# Shaping a nanobody against the enterocin A immunity protein

Our target was the enterocin A immunity protein from Bacillales, of a family that protects bacteria from their own antimicrobial peptides.

Target sequence: MSAKNKLKIDEQKVLNDIYDLVLDPNTLEQERNVLLSCKNSIEKGGNLFFCIRQLQKDLRPFAIKLELSTKVSKYYVEISNYKTFDRRFSIGFFW

Starting nanobody: QVQLQESGGGLVQAGGSLRLSCAASERTLSNYAMGWFRQGPGKEREFAAAIEWSDGTTYYADSVKGRFTISRDNDKNTVYLQMNSLKPDDTAVYYCAARQFILNEETGDKKIYAYWGQGTQVTVSS

Structure prediction before any mutation:
């Protein structure tokens, strides 16, 4: 019960965050593409943790080159904090 | 807290080579990356090369692929940029940068690269 509810609440926050980034006029097309891919995977029932990790992986080359827009760059740093994010999604997720 | 010191810049003729070094004053975190950015006269700063500390993955700007090679020495906390077949367009101040992957709730500082060197001039003459 509580683990499912926490995952559902965190999922809605992630979807809202991605939605806000996709709609931001400063978000670049290549960023929008990987953000939408992540959103679609979550909406199709993908594991939330793996979807976020894939998003971080997809953004990393742009992050390394400082090619991310301002808001996406901040979000990239947020999702790249693996240890804090893992505690949000409960024990039992696999890599 | 981490300080970066670049060295190896100078004047070189086109077609020549230089090797830049960037030494970090302290150990880096496991998700650490170091890179080189450059700013030519009248231009915006641009990415040149970077290396992931954890697994050695390298990244290059298209303009330097095949000519520049980035490498690292974990024991010395140092990255190197070997620049071959230099062109006048490579003239720039080269900055070393280090990524610190730290969640910092108290300061709120969420930067991709938290530490930057002061730069070293590379001038490529015709």
């Amino acid at each position: 019960m509580s683990a499912k509810n926490k995952l559902k609440i965190d999922e809605q926050k992630v979807l809202n965050d991605i939605y806000d980034l996709v709609l931001d006029p400063n978000t670049l097309e290549q960023e929008r593409n990987v953000l939408l891919s992540c959103k679609n995977s979550i909406e199709k029932g993908g594991n939330l943790f793996f979807c976020i990790r894939q998003l971080q992986k997809d953004l990393r080359p742009f992050a390394i080159k400082l090619e991310l827009s301002t808001k996406v760059s901040k979000y990239y740093v947020e999702i790249s904090n693996y240890k804090t994010f893992d505690r949000r999604f409960s024990i039992g997720f696999f890599w | 807290q981490v300080q970066l010191q670049e060295s190896g810049g100078g004047l070189v003729q086109a077609g020549g080579s230089l090797r830049l070094s960037c030494a970090a004053s302290e150990r880096t975190l496991s998700n650490y990356a170091m890179g080189w950015f450059r700013q030519g006269p009248g231009k915006e700063r641009e990415f040149a090369a970077a290396i992931e500390w954890s697994d050695g993955t390298t990244y290059y700007a298209d303009s330097v692929k095949g000519r520049f090679t980035i490498s690292r020495d974990n024991d010395k906390n140092t990255v190197y940029l070997q620049m071959n077949s230099l062109k006048p367009d490579d003239t720039a101040v080269y900055y070393c940068a280090a990524r610190q992957f730290i969640l910092n709730e108290e300061t709120g500082d969420k930067k991709i690269y938290a530490y930057w060197g002061q730069g070293t001039q590379v001038t490529v003459s015709s």

The site centred on the target's helical stretch from R60 to K65 and the loop residue L66. The binder's framework residues F37, F47 and W116 covered K65 or L66, while its CDR2 and CDR3 loops gathered around this stretch and reached toward target N81 and T84. Numbering runs sequentially along each chain, without an antibody scheme.

All structures and effects here were computed, not measured, with each effect resting on a model's assessment of the predicted interface. Each step mutated the best design so far, the parent sequence.

## CDR2 and CDR3 around the target helix

The first step, E52I+F101Q, was expected to reduce affinity sharply. In CDR2, E52 gave up its salt bridge to target R60, and the isoleucine lay against I64 and W95. In CDR3, residue 101 moved from target N81 to F94 and W95. The binder shifted, and its Y113 lost a hydrogen bond to the I64 backbone. The new contacts apparently could not repay these losses.

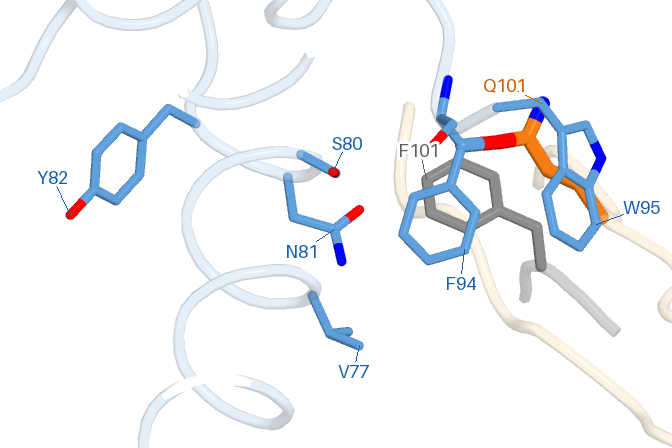
F101Q near target N81, F94 and W95, with the old side chain gray, the new one orange and target residues blue. Dashes in these pictures mark polar contacts in a single prediction; some don't hold up in repeat predictions, and the text doesn't count them.

Y59N+F101Y+L103P underperformed badly in silico. Binder Y59 had covered target P61 and I64, and L103 had rested on T84. Asparagine offers less nonpolar surface and proline constrains a loop, but no reliable pose emerged to test either explanation.

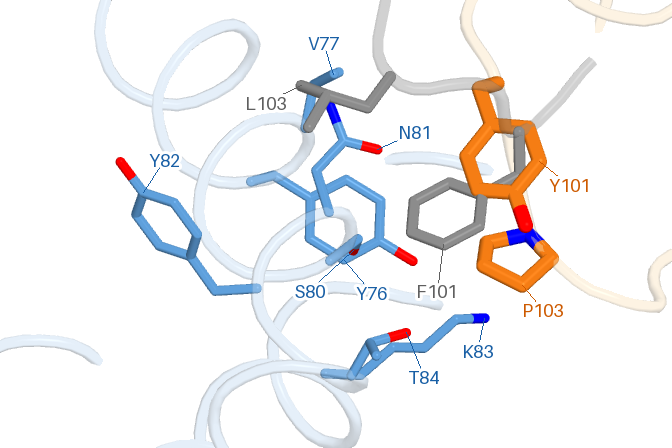
F101Y+L103P beside target S80, N81 and T84.

For F101Y+L103A+Y113I, the predicted effect was strongly negative. The model could not place the binder with confidence. Isoleucine cannot make the tyrosine hydroxyl's hydrogen bonds, and alanine shortens the reach toward target T84, so several losses were possible.

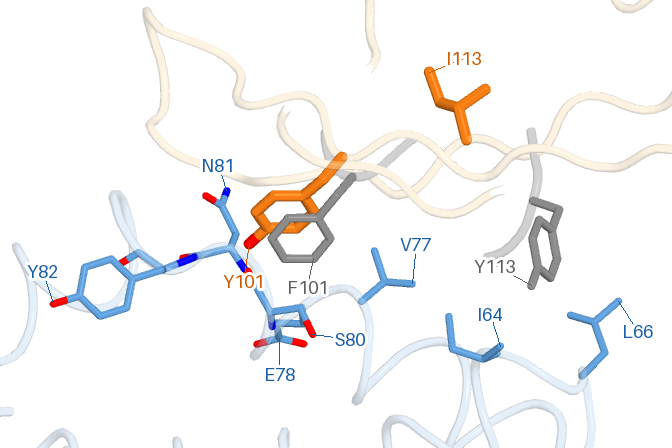
F101Y+Y113I laid onto the parent's pose, near target I64, L66 and N81.

A50T+Y59L left predicted affinity essentially unchanged, and the starting design remained the parent sequence. Binder residue 50 only grazed target I64 either way. In a shifted pose, L59 met I64 and K65 in place of P61 and I64, suggesting that a ring was not essential here.

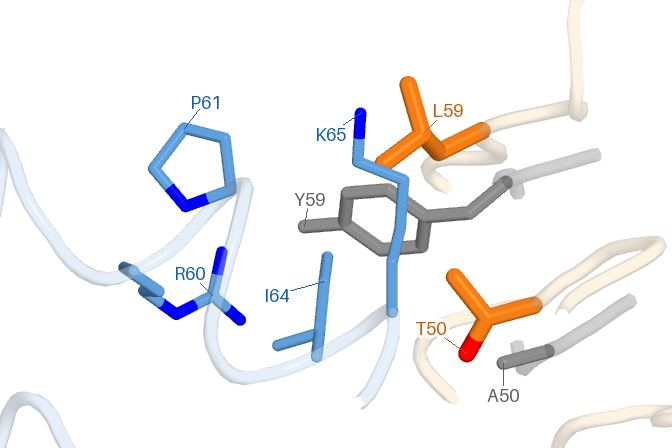
Y59L+A50T beside target P61, I64 and K65.

F101L+Y113M was far less likely to bind, by the model. It removed the rings that had met target N81, I64 and L66, and its placement was uncertain. Hydrophobic character alone seemed a poor substitute for their shape and hydrogen bonding.

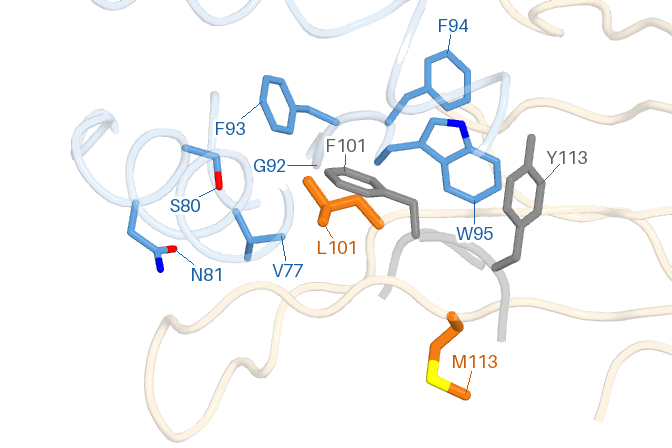
F101L+Y113M with target N81, F93, F94 and W95.

Next, E52R+R99D+L103G was expected to reduce affinity greatly. Binder R99 had only brushed target Y76, but E52 had paired with R60, which an arginine could repel. Glycine also removed the side chain facing T84. No dependable pose remained.

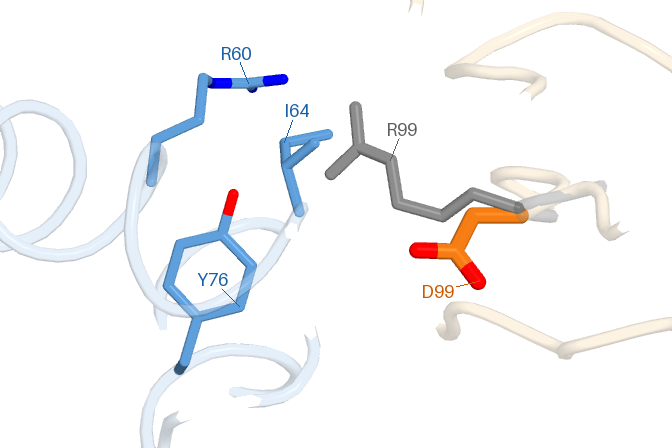
R99D laid onto the parent's pose, near target R60, I64 and Y76.

E52T+Y59F also underperformed heavily in silico, leaving no clear binding mode. Phenylalanine kept the ring that had covered target P61 and I64, whereas threonine could not keep the R60 salt bridge. That made residue 52 a suspect, though neither mutation was tested alone.

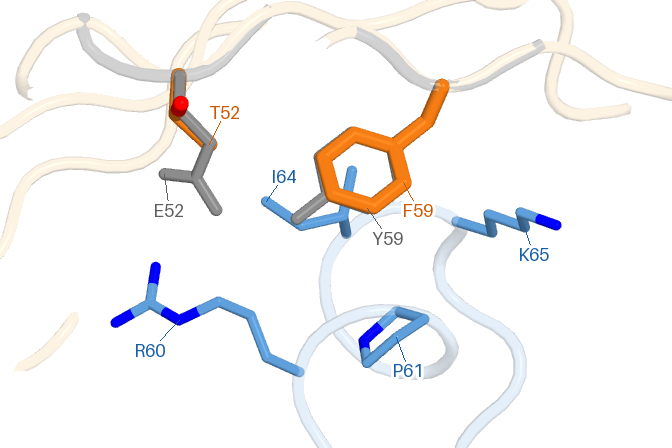
Y59F+E52T laid onto the parent's pose, beside target R60, P61 and I64.

The predicted effect of E52K+Y59E+F101L was again strongly negative. On the parent's geometry, it would put a positive charge by target R60 and a negative one against nonpolar P61 and I64. Both looked unfavorable, but the variant's own pose was unresolved.

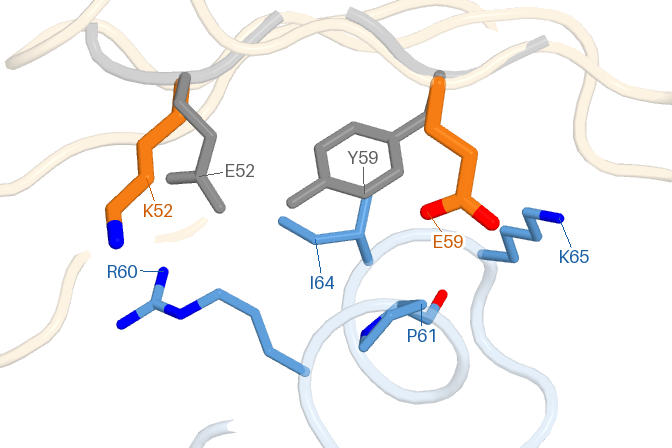
Y59E+E52K laid onto the parent's pose, beside target R60, P61 and I64.

## CDR3 and its neighbours

R99F+K111Y was less likely to bind, by the model. Binder F99 gained packing against target I64 and L66, while residue 111 still only skimmed V77. However, the pose moved and binder Y113 lost its hold on I64, as though the new ring had displaced an existing contact.

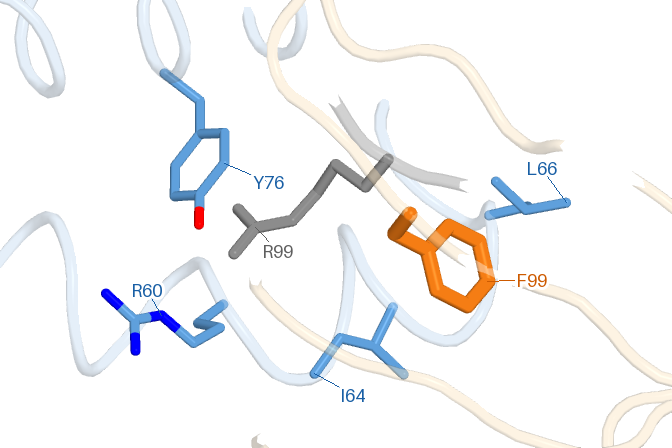
R99F among target R60, I64, L66 and Y76.

Y59R+I112V was expected to reduce affinity steeply. Binder I112 had nestled among target A63, L66 and Y76. Valine might underfill that space, and arginine might suit P61 and I64 poorly, but there was no trustworthy pose to inspect.

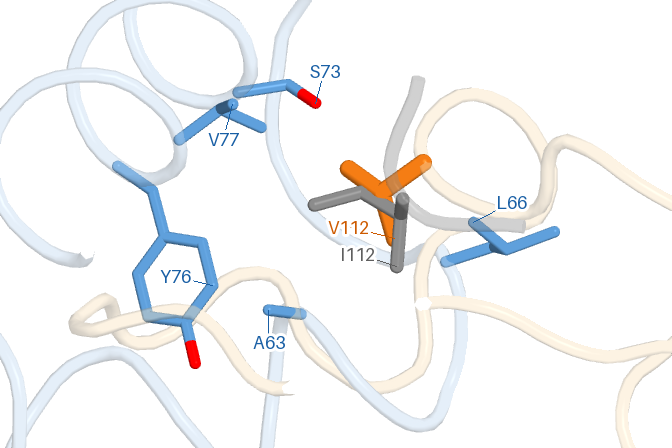
I112V laid onto the parent's pose, near target A63, L66 and Y76.

R99L+F101Q outperformed the parent sequence in silico and replaced it. Leucine settled on target I64, where arginine had contributed little. Q101 left N81 to lie against R60, and its backbone hydrogen-bonded to Q56. As the binder shifted, its A33, F47 and E52 also closed on I64, suggesting a reward for burying that nonpolar side chain. F101Q had appeared in the first step too, so its value could not be separated from its partner's.

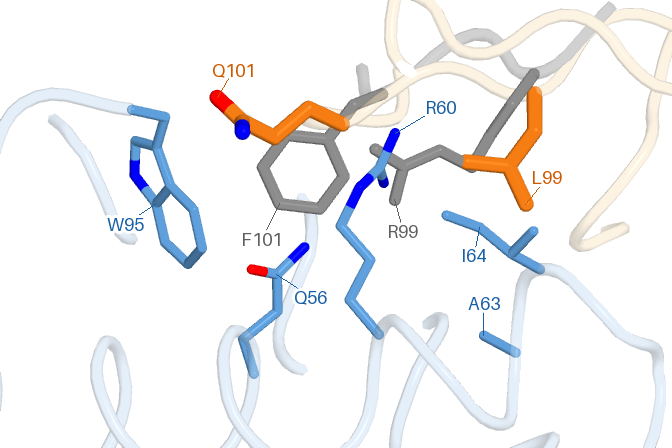
F101Q+R99L, with the old binder laid onto the new pose, near target Q56, R60 and I64.

For L99W+Q101Y, the predicted effect was strongly negative. W99 hydrogen-bonded to the target's I64 backbone, and Y101 to Y76 and S80. Yet the pose shifted, and binder L103 lost its backbone pairing with S80. The larger rings may have made local bonds at the expense of overall fit.

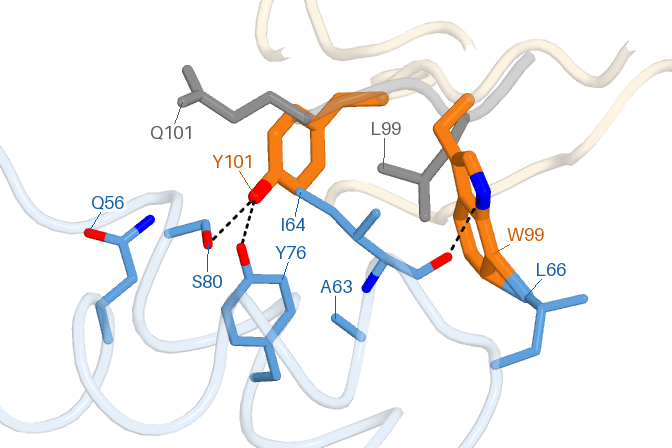
Q101Y+L99W, with the old binder laid onto the new pose, near target I64, Y76 and S80.

L99A+L103A+E106T made no appreciable difference in silico, and the parent sequence stayed. A99 scarcely reached target I64, A103 kept only a backbone bond to S80, and T106 lost the glutamate's contacts with Y82 and K83. Binder Q101 gained a backbone bond to S80, but the contacts did not really explain why so much loss was tolerated.

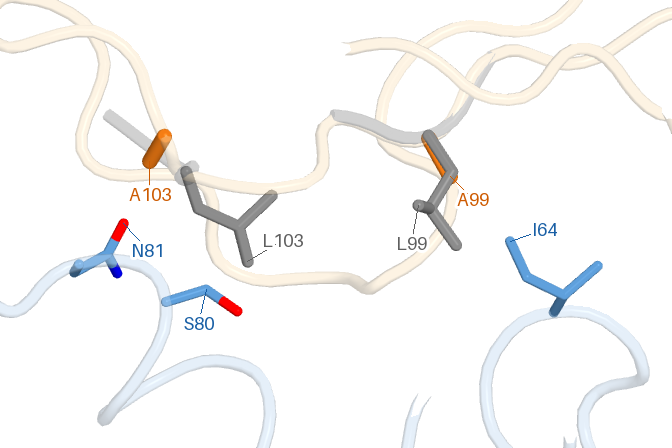
L103A+L99A, with the old binder laid onto the new pose, near target I64, S80 and N81.

I112L+Y113V was expected to reduce affinity. L112 kept target Y76 and reached V77, but let go of A63, L66 and S73. V113 lost the tyrosine's packing and its bond to the I64 backbone. The shifted binder had probably loosened its grip on the helix.

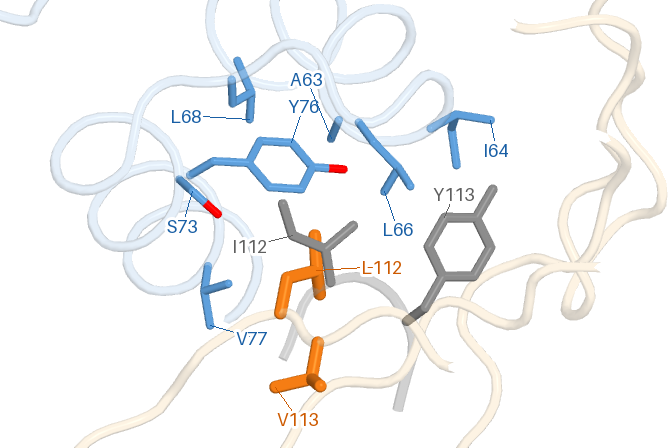
I112L+Y113V among target I64, L66, Y76 and V77.

## CDR1 alongside the other loops

M34L+E52I was more likely to bind, by the model, and became the parent sequence. Binder residue 34 made no lasting target contact either way. I52 traded the salt bridge for packing on target R60 and the terminal W95. In the new pose, binder A33 also met W95, and the N31 backbone hydrogen-bonded to it. Enclosing this tryptophan plausibly outweighed the lost charge pair. E52I had been part of the first step's loss, so its effect seemed to depend on the surrounding sequence.

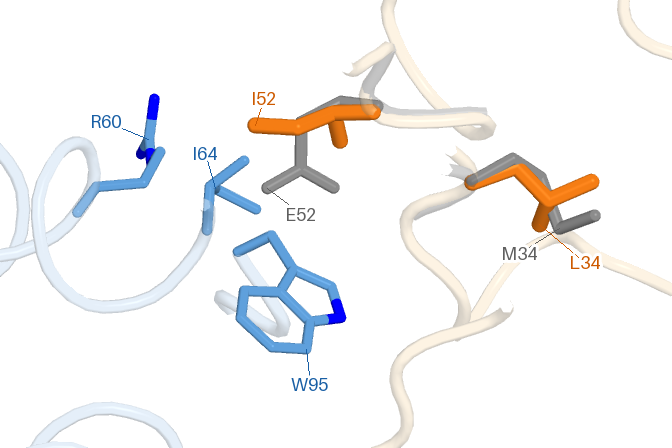
E52I+M34L, with the old binder laid onto the new pose, near target R60, I64 and W95.

S30D+A33V+A114W was expected to enhance affinity and was carried forward. Binder residue 30 stayed clear of the target. V33 spanned I64 and W95, where alanine had reached only W95, and W114 covered I64 and L66, where alanine had merely grazed L66. With another shift, binder D109 formed a salt bridge to target K83 and K110 bonded to the S80 backbone. Fuller nonpolar packing was a plausible cause, though no single mutation could be credited.

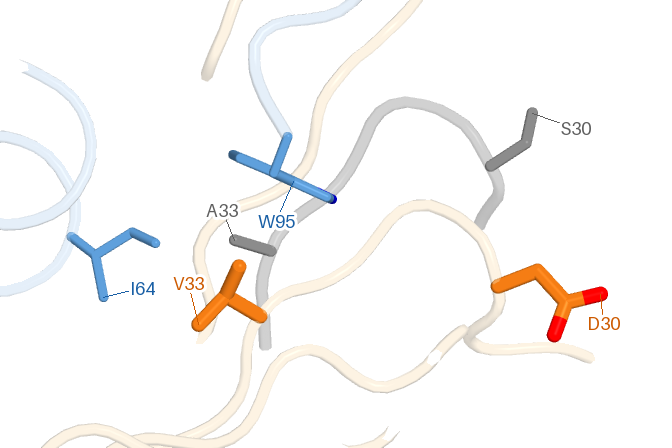
A33V+S30D near target I64 and W95.

V33L+L99R underperformed markedly in silico. L33 still met target I64 and W95, but R99 lost leucine's packing on both and only skirted the nearby aromatics. Binder I52 and Y59 lost contacts too. A charged group seemed ill suited to this nonpolar patch.

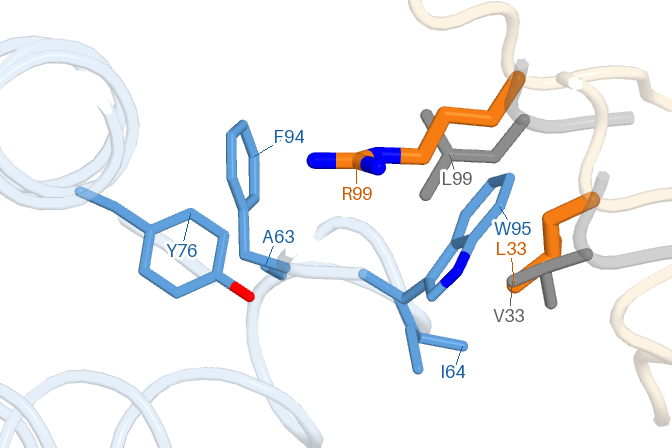
L99R+V33L among target I64, Y76, F94 and W95.

L99R+Q101F was much less likely to bind, by the model. R99 packed on target W95 and bonded to its backbone, but left I64. F101 touched F94, giving up glutamine's bond to that residue's backbone and its packing on F93 and W95. Arginine at 99 had now featured in two large losses, strengthening the suspicion against it.

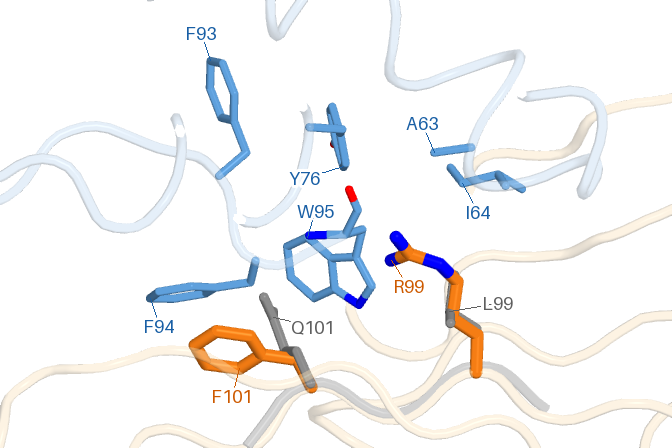
L99R+Q101F among target I64, F93, F94 and W95.

The predicted effect of Y32I+D109T was strongly negative. Binder residue 32 lost its light touch on target W95, and threonine at 109 could not keep the K83 salt bridge. Binder I52 also came away from W95, and Q101 lost its bond to F94. These peripheral residues may have steadied the central packing.

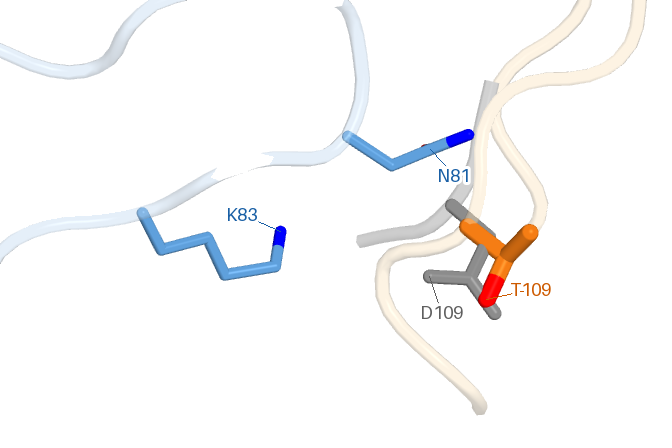
D109T beside target N81 and K83.

## The interface as a whole

The best design carried S30D+A33V+M34L+E52I+R99L+F101Q+A114W. It far outperformed the start in silico, with a confidently modelled interface.

Final sequence: QVQLQESGGGLVQAGGSLRLSCAASERTLDNYVLGWFRQGPGKEREFAAAIIWSDGTTYYADSVKGRFTISRDNDKNTVYLQMNSLKPDDTAVYYCAALQQILNEETGDKKIYWYWGQGTQVTVSS

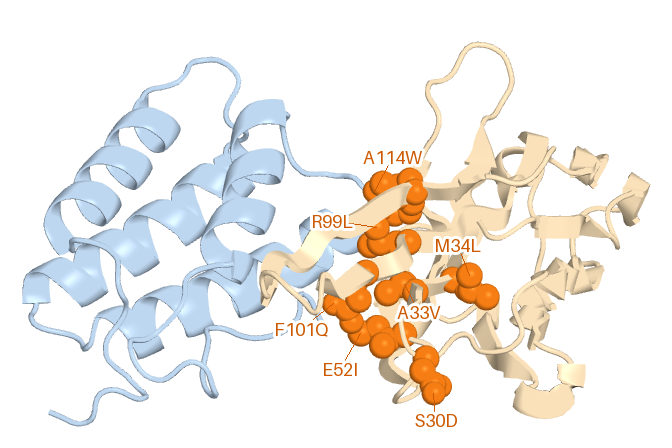
The final complex, with the target pale blue, the binder pale orange and side chains that differ from the start as orange spheres.

The predictions favored a hydrophobic surface spanning target I64 and W95, built from the medium-sized aliphatic binder residues V33, I52 and L99. Beside it, they favored aromatic cover for target P61 and I64 through L66, supplied by binder F37, F47, Y59, W114 and W116.

At the target's aromatic tail, F93 to W95, the preferred design combined packing from binder L103 and I112 with side chains able to hydrogen-bond as well. Q101 reached the F94 backbone, and K110 the backbones of S80 and G92. An acidic residue at 109 paired with target K83.

The model's results argued against arginine or bulky rings at binder 99, positive charge at 52, aromatic replacements for Q101, and removing the acid at 109. Every replacement of Y113 also came with a predicted loss. Because mutations always came in groups, these preferences remain inferences, and the most consistent was to bury target I64 and W95 while preserving the polar contacts around them.